Student: The target is the pyrroloquinoline quinone biosynthesis protein PqqD, from unclassified Chloroflexota.

Target sequence: MADNGTMKVRHCEGAVWRLIDGEVVVLSPVDISIHALTGCGGRVWELIMEEATVSEIIDAICDEYDVEPQRAQREITEFVNKLAAMKLVEMVPLVSGEVGR

Starting nanobody: EVQLLESGGGLVQPGGSLRLSCAASGRTSNIFLMGWFRQAPGKGREFVATISWNSGSTYYGDSVKGRFTISRDNSKNTAYLQMNSLRAEDTAVYYCAALVLDLRDKGRLFGSKYWGQGTQVTVSS

Structure prediction before any mutation:
Amino acid sequence: MADNGTMKVRHCEGAVWRLIDGEVVVLSPVDISIHALTGCGGRVWELIMEEATVSEIIDAICDEYDVEPQRAQREITEFVNKLAAMKLVEMVPLVSGEVGR
Amino acid sequence: EVQLLESGGGLVQPGGSLRLSCAASGRTSNIFLMGWFRQAPGKGREFVATISWNSGSTYYGDSVKGRFTISRDNSKNTAYLQMNSLRAEDTAVYYCAALVLDLRDKGRLFGSKYWGQGTQVTVSS
């Protein structure tokens, strides 16, 4: 896979979620189960709604939270990959003109 | 660890009612949400209802709105599902679920999730 930092992350069409008592709760179509996003996970979810790249998400979390950049990179990447495995988000190439020729 | 025990399932005629209970035990102090899912034979699992533990806010699947009511009793760590106007399509195994916020790991990005073993509801003449 290309460098995840250049990949845009967006919500899958079938993703269902709600804000409940200040926490993001998602319903995964893969395991048909609910999950609460905790810590900075809710903020990551918001950035995905804005179709941010993984690099932009990591930068935002580092600016907004007291976390080491290398740790943020690993944990955010792992989190996004878990959401993708749950069919809640998908990763797409950023530059379609250069990639999609 | 949290354990969930469902009860109240059974056989009922169409138009009848049942009340399911889900009692939580173990480390229950941080329960955030409790709810119900169901799975009919040969079909995928379906969301039924959830209730927020602190605020009492409720959410329902479209197929059960107006017929089912979820409630809770925090002092007993128990959620209830009152099922009215039951139909044949409500026949399923009903599973209780709980979401728990894990306050011991501040780096965790998901809450913990627990399931009961399920209770059978059969709506048949």
């Amino acid at each position: 896979m290309a460098d995840n930092g250049t990949m845009k992350v967006r919500h899958c069409e079938g993703a269902v979620w709600r804000l409940i008592d200040g926490e993001v709760v998602v319903l995964s179509p893969v395991d048909i189960s609910i999950h609460a996003l905790t810590g900075c996970g809710g903020r990551v979810w918001e950035l995905i709604m804005e179709e941010a790249t993984v690099s932009e998400i990591i930068d935002a979390i580092c600016d907004e939270y007291d976390v080491e950049p290398q740790r943020a990179q690993r944990e955010i990447t792992e989190f996004v990959n878990k959401l993708a495995a749950m069919k809640l988000v998908e990763m797409v190439p950023l530059v379609s003109g250069e990639v999609g020729r | 660890e949290v354990q969930l025990l469902e009860s109240g399932g059974g056989l009922v005629q169409p138009g009848g009612s049942l009340r399911l209970s889900c009692a939580a035990s173990g480390r229950t102090s941080n329960i955030f949400l409790m709810g119900w899912f169901r799975q009919a034979p040969g079909k995928g699992r379906e969301f039924v209802a959830t209730i927020s533990w602190n605020s009492g806010s409720t959410y329902y699947g479209d197929s059960v709105k107006g017929r089912f009511t979820i409630s809770r009793d925090n002092s007993k760590n128990t959620a209830y599902l009152q099922m009215n106007s039951l139909r044949a399509e409500d026949t399923a195994v009903y599973y209780c679920a709980a979401l728990v916020l894990d306050l011991r790991d501040k780096g965790r990005l998901f809450g913990s999730k627990y399931w009961g073993q399920g209770t059978q509801v059969t709506v048949s003449s």

All structures and binding effects here are predicted, not measured.

Numbering sequentially along each chain, how does a candidate with the nanobody swaps S52H and R108H fare?

Tutor: It ranks far lower than the starting design, which remains the template, the best design so far. In the template, S52 in CDR2 hydrogen-bonds to target D21, and the backbone of R108 in CDR3 bonds to target T38. The candidate has no reliable placement, so its contacts are unknown. A histidine ring may fit poorly where serine's small hydroxyl sits, but either swap could be responsible.

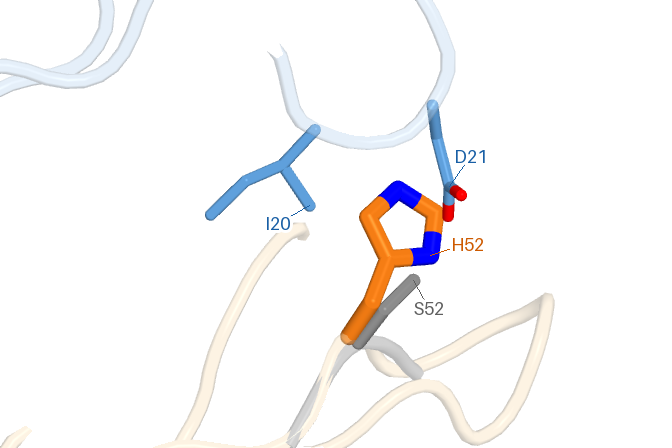
S52H, laid onto the template's pose, has the old side chain in gray, the new one in orange, and target I20 and D21 in blue. These views use one predicted model apiece and draw its polar contacts as dashes; the description keeps to bonds found in a majority of the models.

Student: What about S52K with G107H?

Tutor: By the model, this candidate is much less likely to bind. Lysine might seem a natural partner for the target's acidic D21, but it reaches much farther than serine. G107, in CDR3, only grazes target R71 and E75. No dependable complex emerges to show what either new side chain does.

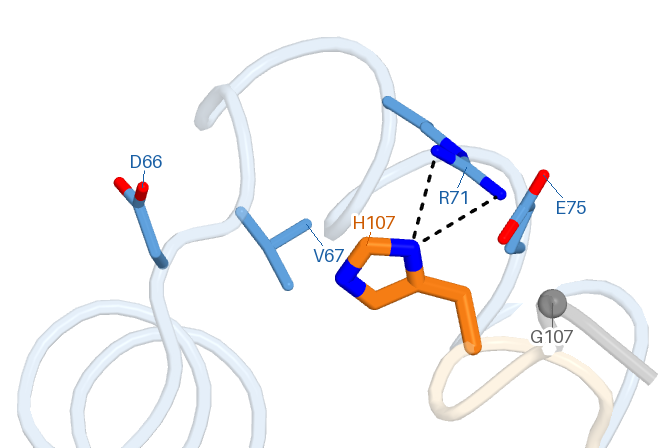
G107H is shown with target D66, V67, R71 and E75.

Student: And L99G with L101F, both in CDR3?

Tutor: The pair is computed to be strongly unfavorable. L99 lies against the target strand at I34, H35 and A36, while L101 just brushes target A36 and T38. Glycine removes a hydrophobic side chain and phenylalanine adds bulk nearby. Either might unsettle the fit, but the candidate's position is too uncertain to say.

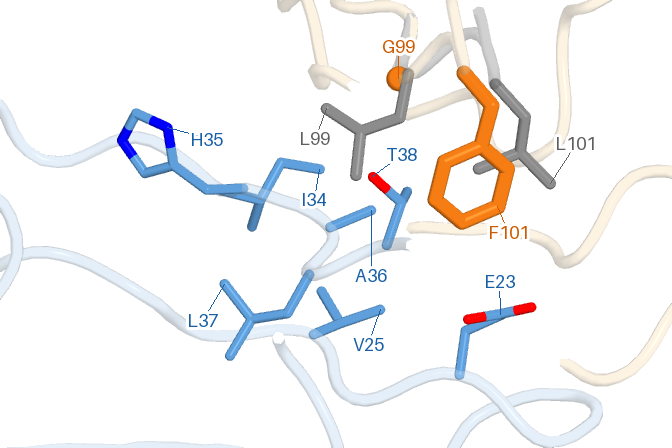
L99G and L101F are laid onto the template's pose near target I34, H35, A36 and T38.

Student: How do S52V and L109Y do?

Tutor: They rank far lower, with no trustworthy docked arrangement. Valine has no hydroxyl to offer target D21. L109, in CDR3, shares a backbone hydrogen bond with target T38 and rests against C40 and F79, where tyrosine would add both size and a polar tip. The two effects cannot be separated.

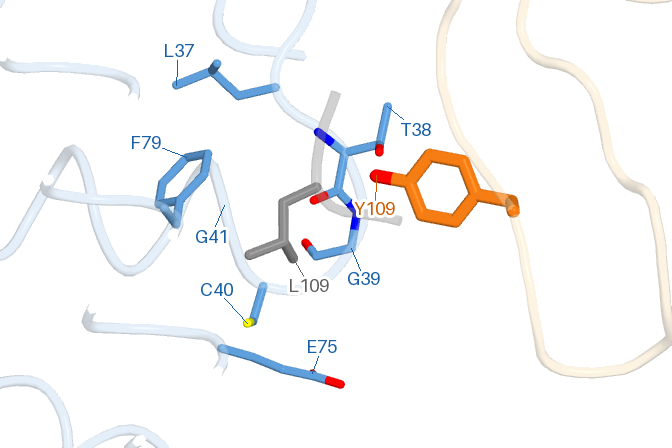
L109Y is overlaid on the template's pose beside target T38, C40, E75 and F79.

Student: What happens with R108E and L109F?

Tutor: The ranking is essentially unchanged, so the template stays. F109 keeps the backbone bond to target T38 and extends its packing from target C40 and F79 to G41, E75 and I76. E108 reverses a charge and loses its own backbone bond to T38. A gain and a loss may cancel, or both swaps may matter little.

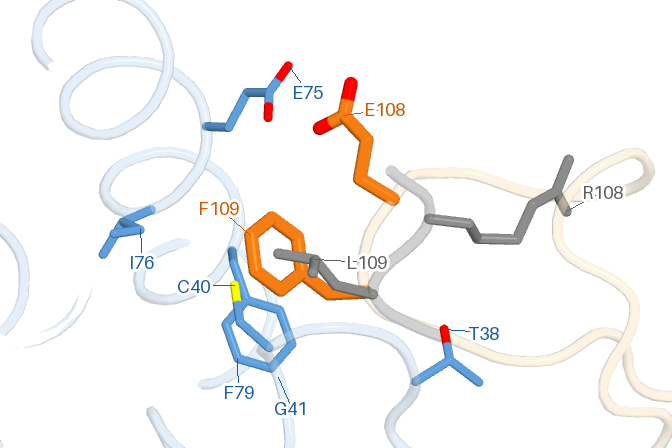
R108E and L109F appear with target T38, C40, G41, E75, I76 and F79.

Student: And R108K with L109M?

Tutor: This candidate is more likely to bind, by the model, and becomes the template. K108 preserves the positive charge and the backbone bond to target T38. M109 also keeps its bond to T38, and adds target G41, E75 and I76 to leucine's contacts. Flexible methionine plausibly fills this site better, though neither swap is tested alone. Elsewhere, binder L101 settles against T38, while F110 loses its backbone bond there and W115 leaves target S33.

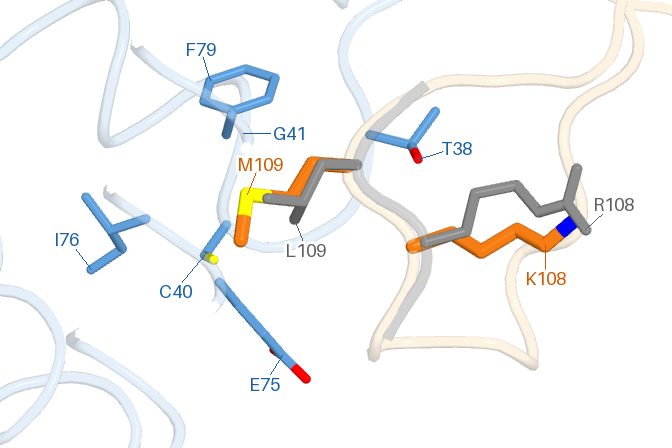
R108K and L109M are shown with target T38, C40, G41, E75, I76 and F79.

Student: What do L33I and L101E do?

Tutor: Together they are computed to be unfavorable. In CDR1, isoleucine touches target I20 and V25 just as leucine does. The likelier trouble is at 101, where a leucine lying against target E23 and T38 becomes a negative charge beside E23, itself negative. Binder F32 also loses contact with target I20, and binder K113 loses its salt bridge to target D31.

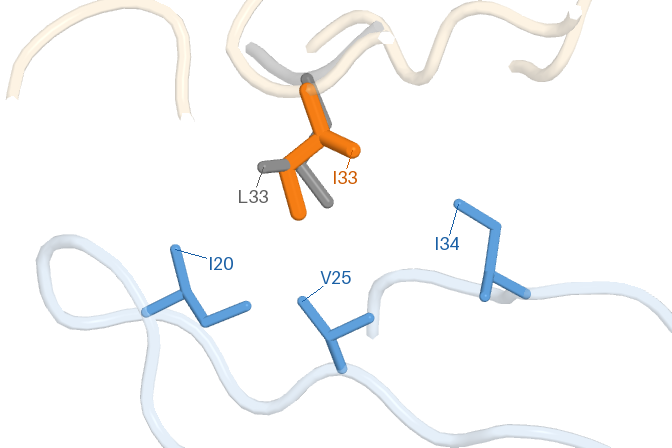
L33I is shown beside target I20, V25 and I34.

Student: How about S52Q with F110Y?

Tutor: That candidate ranks far below the template. F110, in CDR3, nestles among target H35, L37, F79, K82, L83 and M86, a largely hydrophobic pocket that may not welcome a hydroxyl. Glutamine, meanwhile, is longer than the serine that bonds to target D21. Both explanations are tentative, since the model finds no convincing placement.

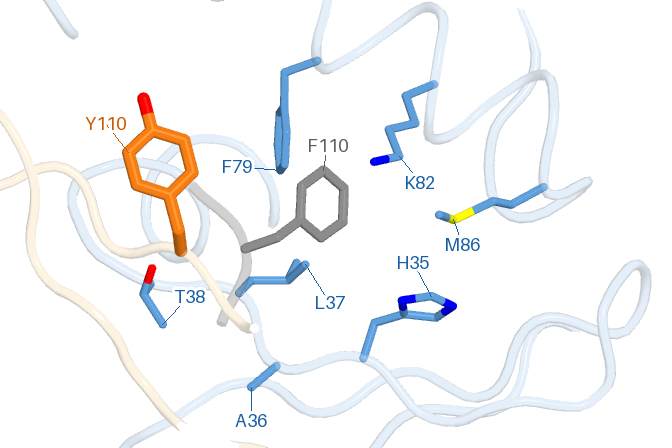
F110Y is laid onto the template's pose among target H35, L37, F79, K82 and M86.

Student: What comes of L103M and G107Y, in CDR3?

Tutor: They are computed to be favorable, and both enter the template. Where glycine offers almost nothing, Y107 spreads across target V67, R71, A72 and E75 and hydrogen-bonds to the backbone of E68. M103 reaches target T38, whereas leucine has no steady partner. Binder K106 also gains bonds to the backbone of target C40 and D66. Tyrosine's broad ring looks like the main contribution, but methionine may share the credit.

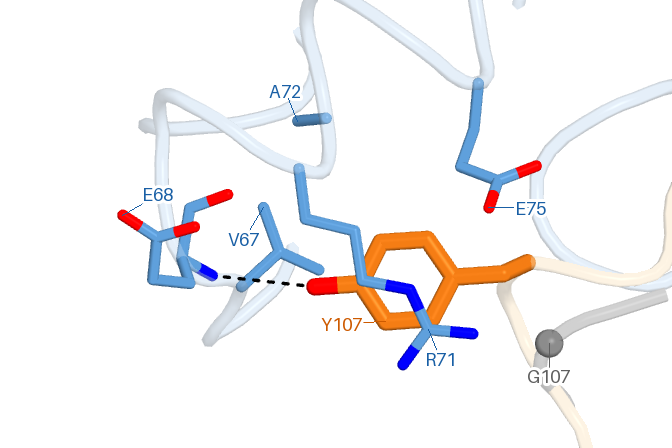
G107Y appears with target V67, E68, R71, A72 and E75.

Student: Where do Y59Q and Y107E land?

Tutor: They rank lower. E107 forms a salt bridge with target R71 but gives up the ring's packing and its hydrogen bond. In CDR2, Y59 covers target R18 and I20, whereas glutamine scarcely reaches R18. One charge pair apparently cannot repay the loss of two aromatic surfaces.

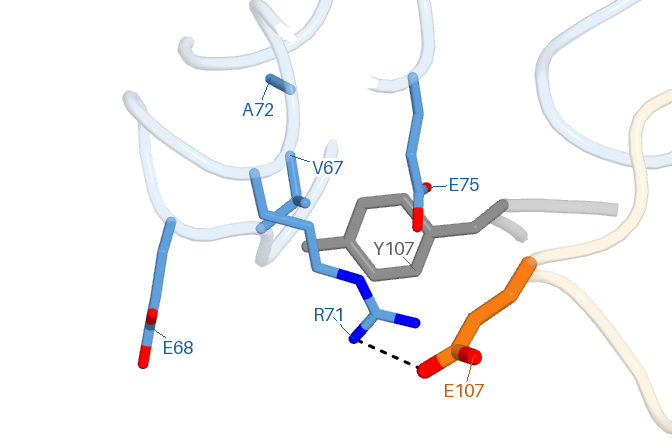
Y107E is shown with target V67, E68, R71, A72 and E75.

Student: And Y107K with F110N?

Tutor: Binding is far less likely, by the model, and the nanobody docks differently. K107 leaves the patch around target R71 and merely skims I20. N110 is out of the pocket around target F79, only brushing I34. Replacing both rings with polar side chains probably removes what holds CDR3 in place.

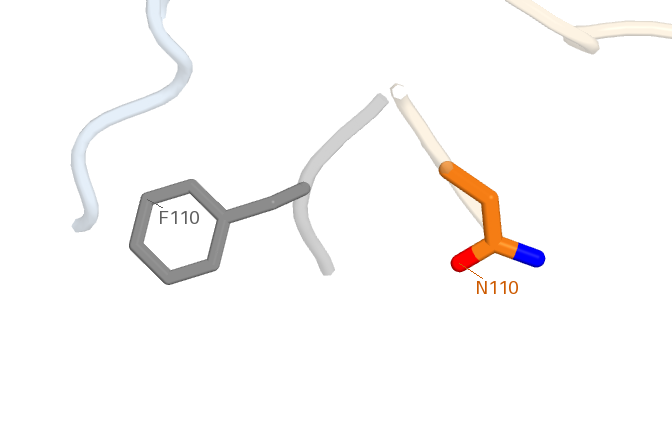
F110N is shown with the old binder laid onto the new pose and no target residue near enough to draw.

Student: What about L33I with Y107D?

Tutor: This pair is computed to be unfavorable. D107 trades tyrosine's packing for a salt bridge to target R71, but also sits near the negative E75. With both charges on that helix, attraction may come with repulsion. I33 keeps target I20 but loses V25, and binder K106 loses its bonds to target C40 and D66.

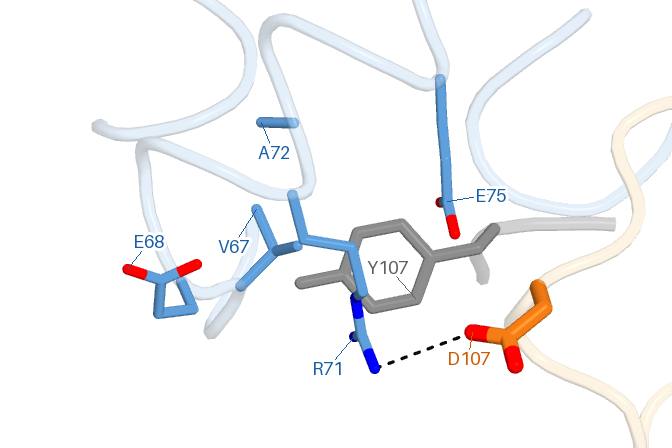
Y107D appears beside target V67, E68, R71, A72 and E75.

Student: How do Y59G and F110Y fare?

Tutor: The candidate ranks much lower. G59 abandons target R18 and I20. Y110 still meets target L37, F79 and K82, but no longer packs against H35, L83 or M86. Both candidates carrying F110Y fall a long way, which suggests the pocket prefers a nonpolar ring, although each has a second swap that could contribute.

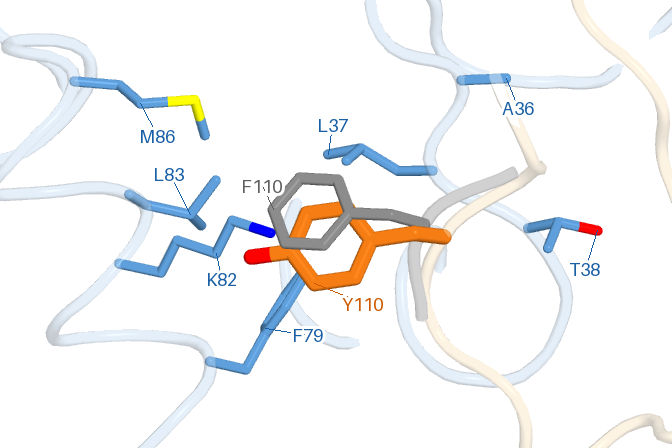
F110Y is shown among target L37, F79, K82, L83 and M86.

Student: What is the result of F32H with Y107V?

Tutor: The model makes it less likely to bind. V107 retains the packing against target V67, R71, A72 and E75, but loses the bond to E68. In CDR1, H32 keeps target I20 and E23 while losing the hydrophobic V25 and A36. A new salt bridge from binder D105 to target R71 seems insufficient to compensate.

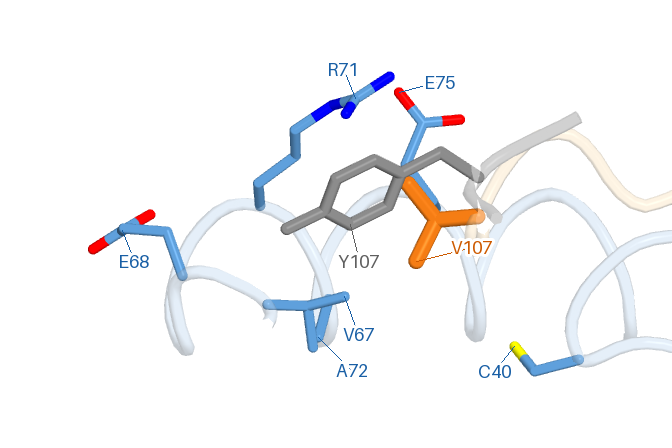
Y107V appears with target C40, V67, E68, R71, A72 and E75.

Student: And Y107E with M109L?

Tutor: They are computed to be highly unfavorable. E107 touches target R71 and forms a salt bridge with it, but loses the rest of tyrosine's patch. L109 keeps target T38, C40, G41 and F79 while withdrawing from E75 and I76. Binder K106 loses both its bonds to the target backbone. The drop exceeds that for Y107E with Y59Q, hinting that methionine matters at 109.

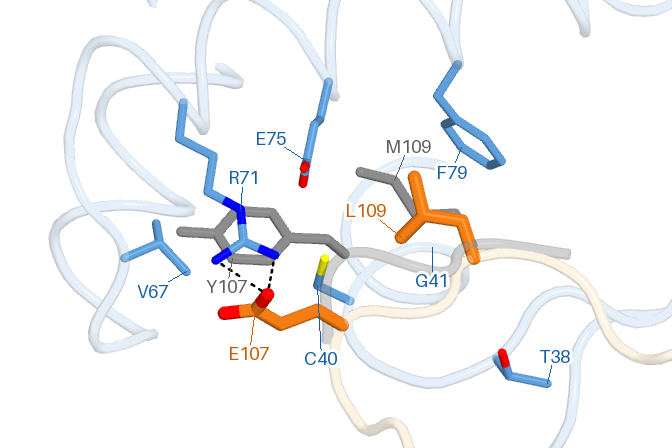
Y107E and M109L are shown with target T38, C40, V67, R71, E75 and F79.

Student: What do S55T and Y107R give?

Tutor: A candidate that ranks lower. In CDR2, threonine preserves serine's hydrogen bond to target D21, so suspicion falls on R107. It lies against target C40 and V67 but brings a positive charge close to R71 and lacks tyrosine's helix packing. Neither charge at 107 appears to replace the ring.

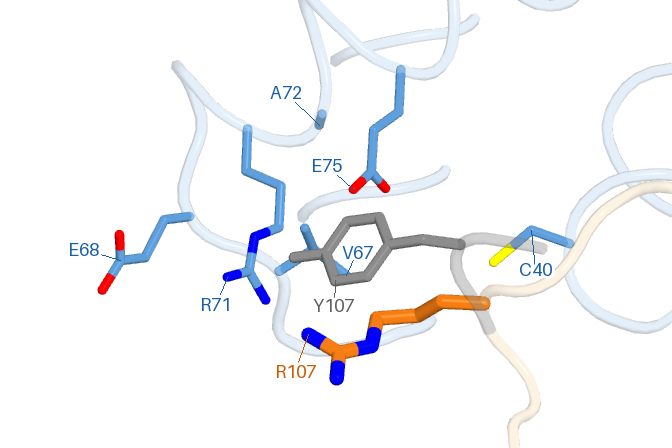
Y107R is shown near target C40, V67, E68, R71, A72 and E75.

Student: How about S52T with S55F?

Tutor: These leave the nanobody less likely to bind, by the model. T52 keeps the hydrogen bond to target D21, but F55 can only lean against that residue. Binder L33 also loses target I20 and V25. Unlike the other candidates altered at 52, this one retains a defined placement, perhaps because threonine still supplies a hydroxyl on a short side chain.

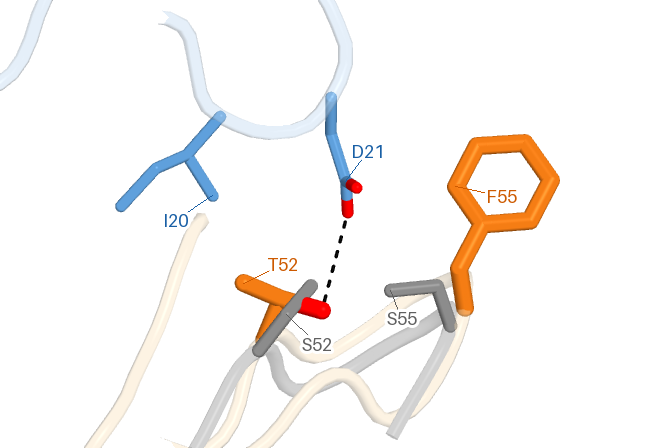
S52T and S55F appear beside target I20 and D21.

Student: What happens with K106P and G111A, in CDR3?

Tutor: The candidate ranks higher and becomes the template. A111 keeps glycine's backbone bond to target A36 and adds a methyl group against it. P106 retains the backbone bond to target C40, though it gives up D66 and V67. Binder K108 and K113 gain bonds to the backbone of target G39 and I34, respectively, and Y107's bond moves from target E68 to A72. Some packing by binder L101 and M109 is lost. Both swaps restrict backbone motion and may steady the loop, but their shares are unknown.

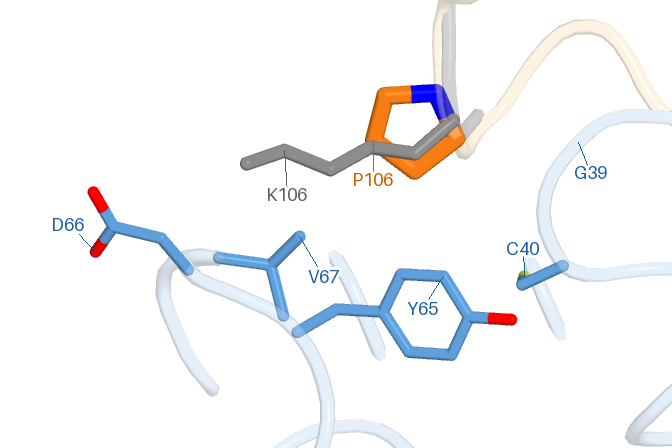
K106P is shown with target G39, C40, Y65, D66 and V67.

Student: Which design is best overall?

Tutor: This template, carrying L103M, K106P, G107Y, R108K, L109M and G111A, all in CDR3. It ranks far higher than the start, and its interface is predicted with confidence.

Final sequence: EVQLLESGGGLVQPGGSLRLSCAASGRTSNIFLMGWFRQAPGKGREFVATISWNSGSTYYGDSVKGRFTISRDNSKNTAYLQMNSLRAEDTAVYYCAALVLDMRDPYKMFASKYWGQGTQVTVSS

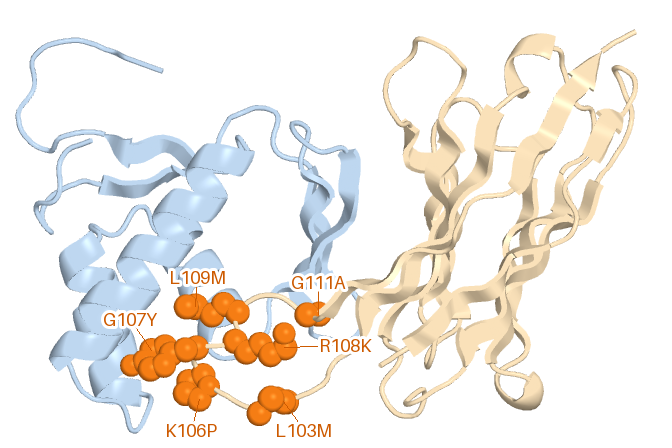
The whole final complex shows the target in pale blue and the binder in pale orange, with side chains that differ from the start as orange spheres.

Student: So what does this target want from a binder?

Tutor: The predictions favor a CDR3 whose backbone hydrogen-bonds to target A36, T38, G39 and C40 while its side chains cover the neighboring helices. That means phenylalanine at 110 for the pocket around target F79, methionine at 109, and tyrosine at 107 across target V67, R71, A72 and E75. Proline at 106 and alanine at 111 are favored together.

On the target's strands, they favor keeping the binder's hydrophobic F32, L33 and L99 and aromatic Y59, with small hydroxyl side chains at 52 and 55 facing target D21. They argue against charge at 107, an acid at 101, polarity at 110, bulk or hydroxyl loss at 52 and 55, and stripping 59 or 99 to glycine. Because the swaps come in pairs, each single-position preference remains an inference.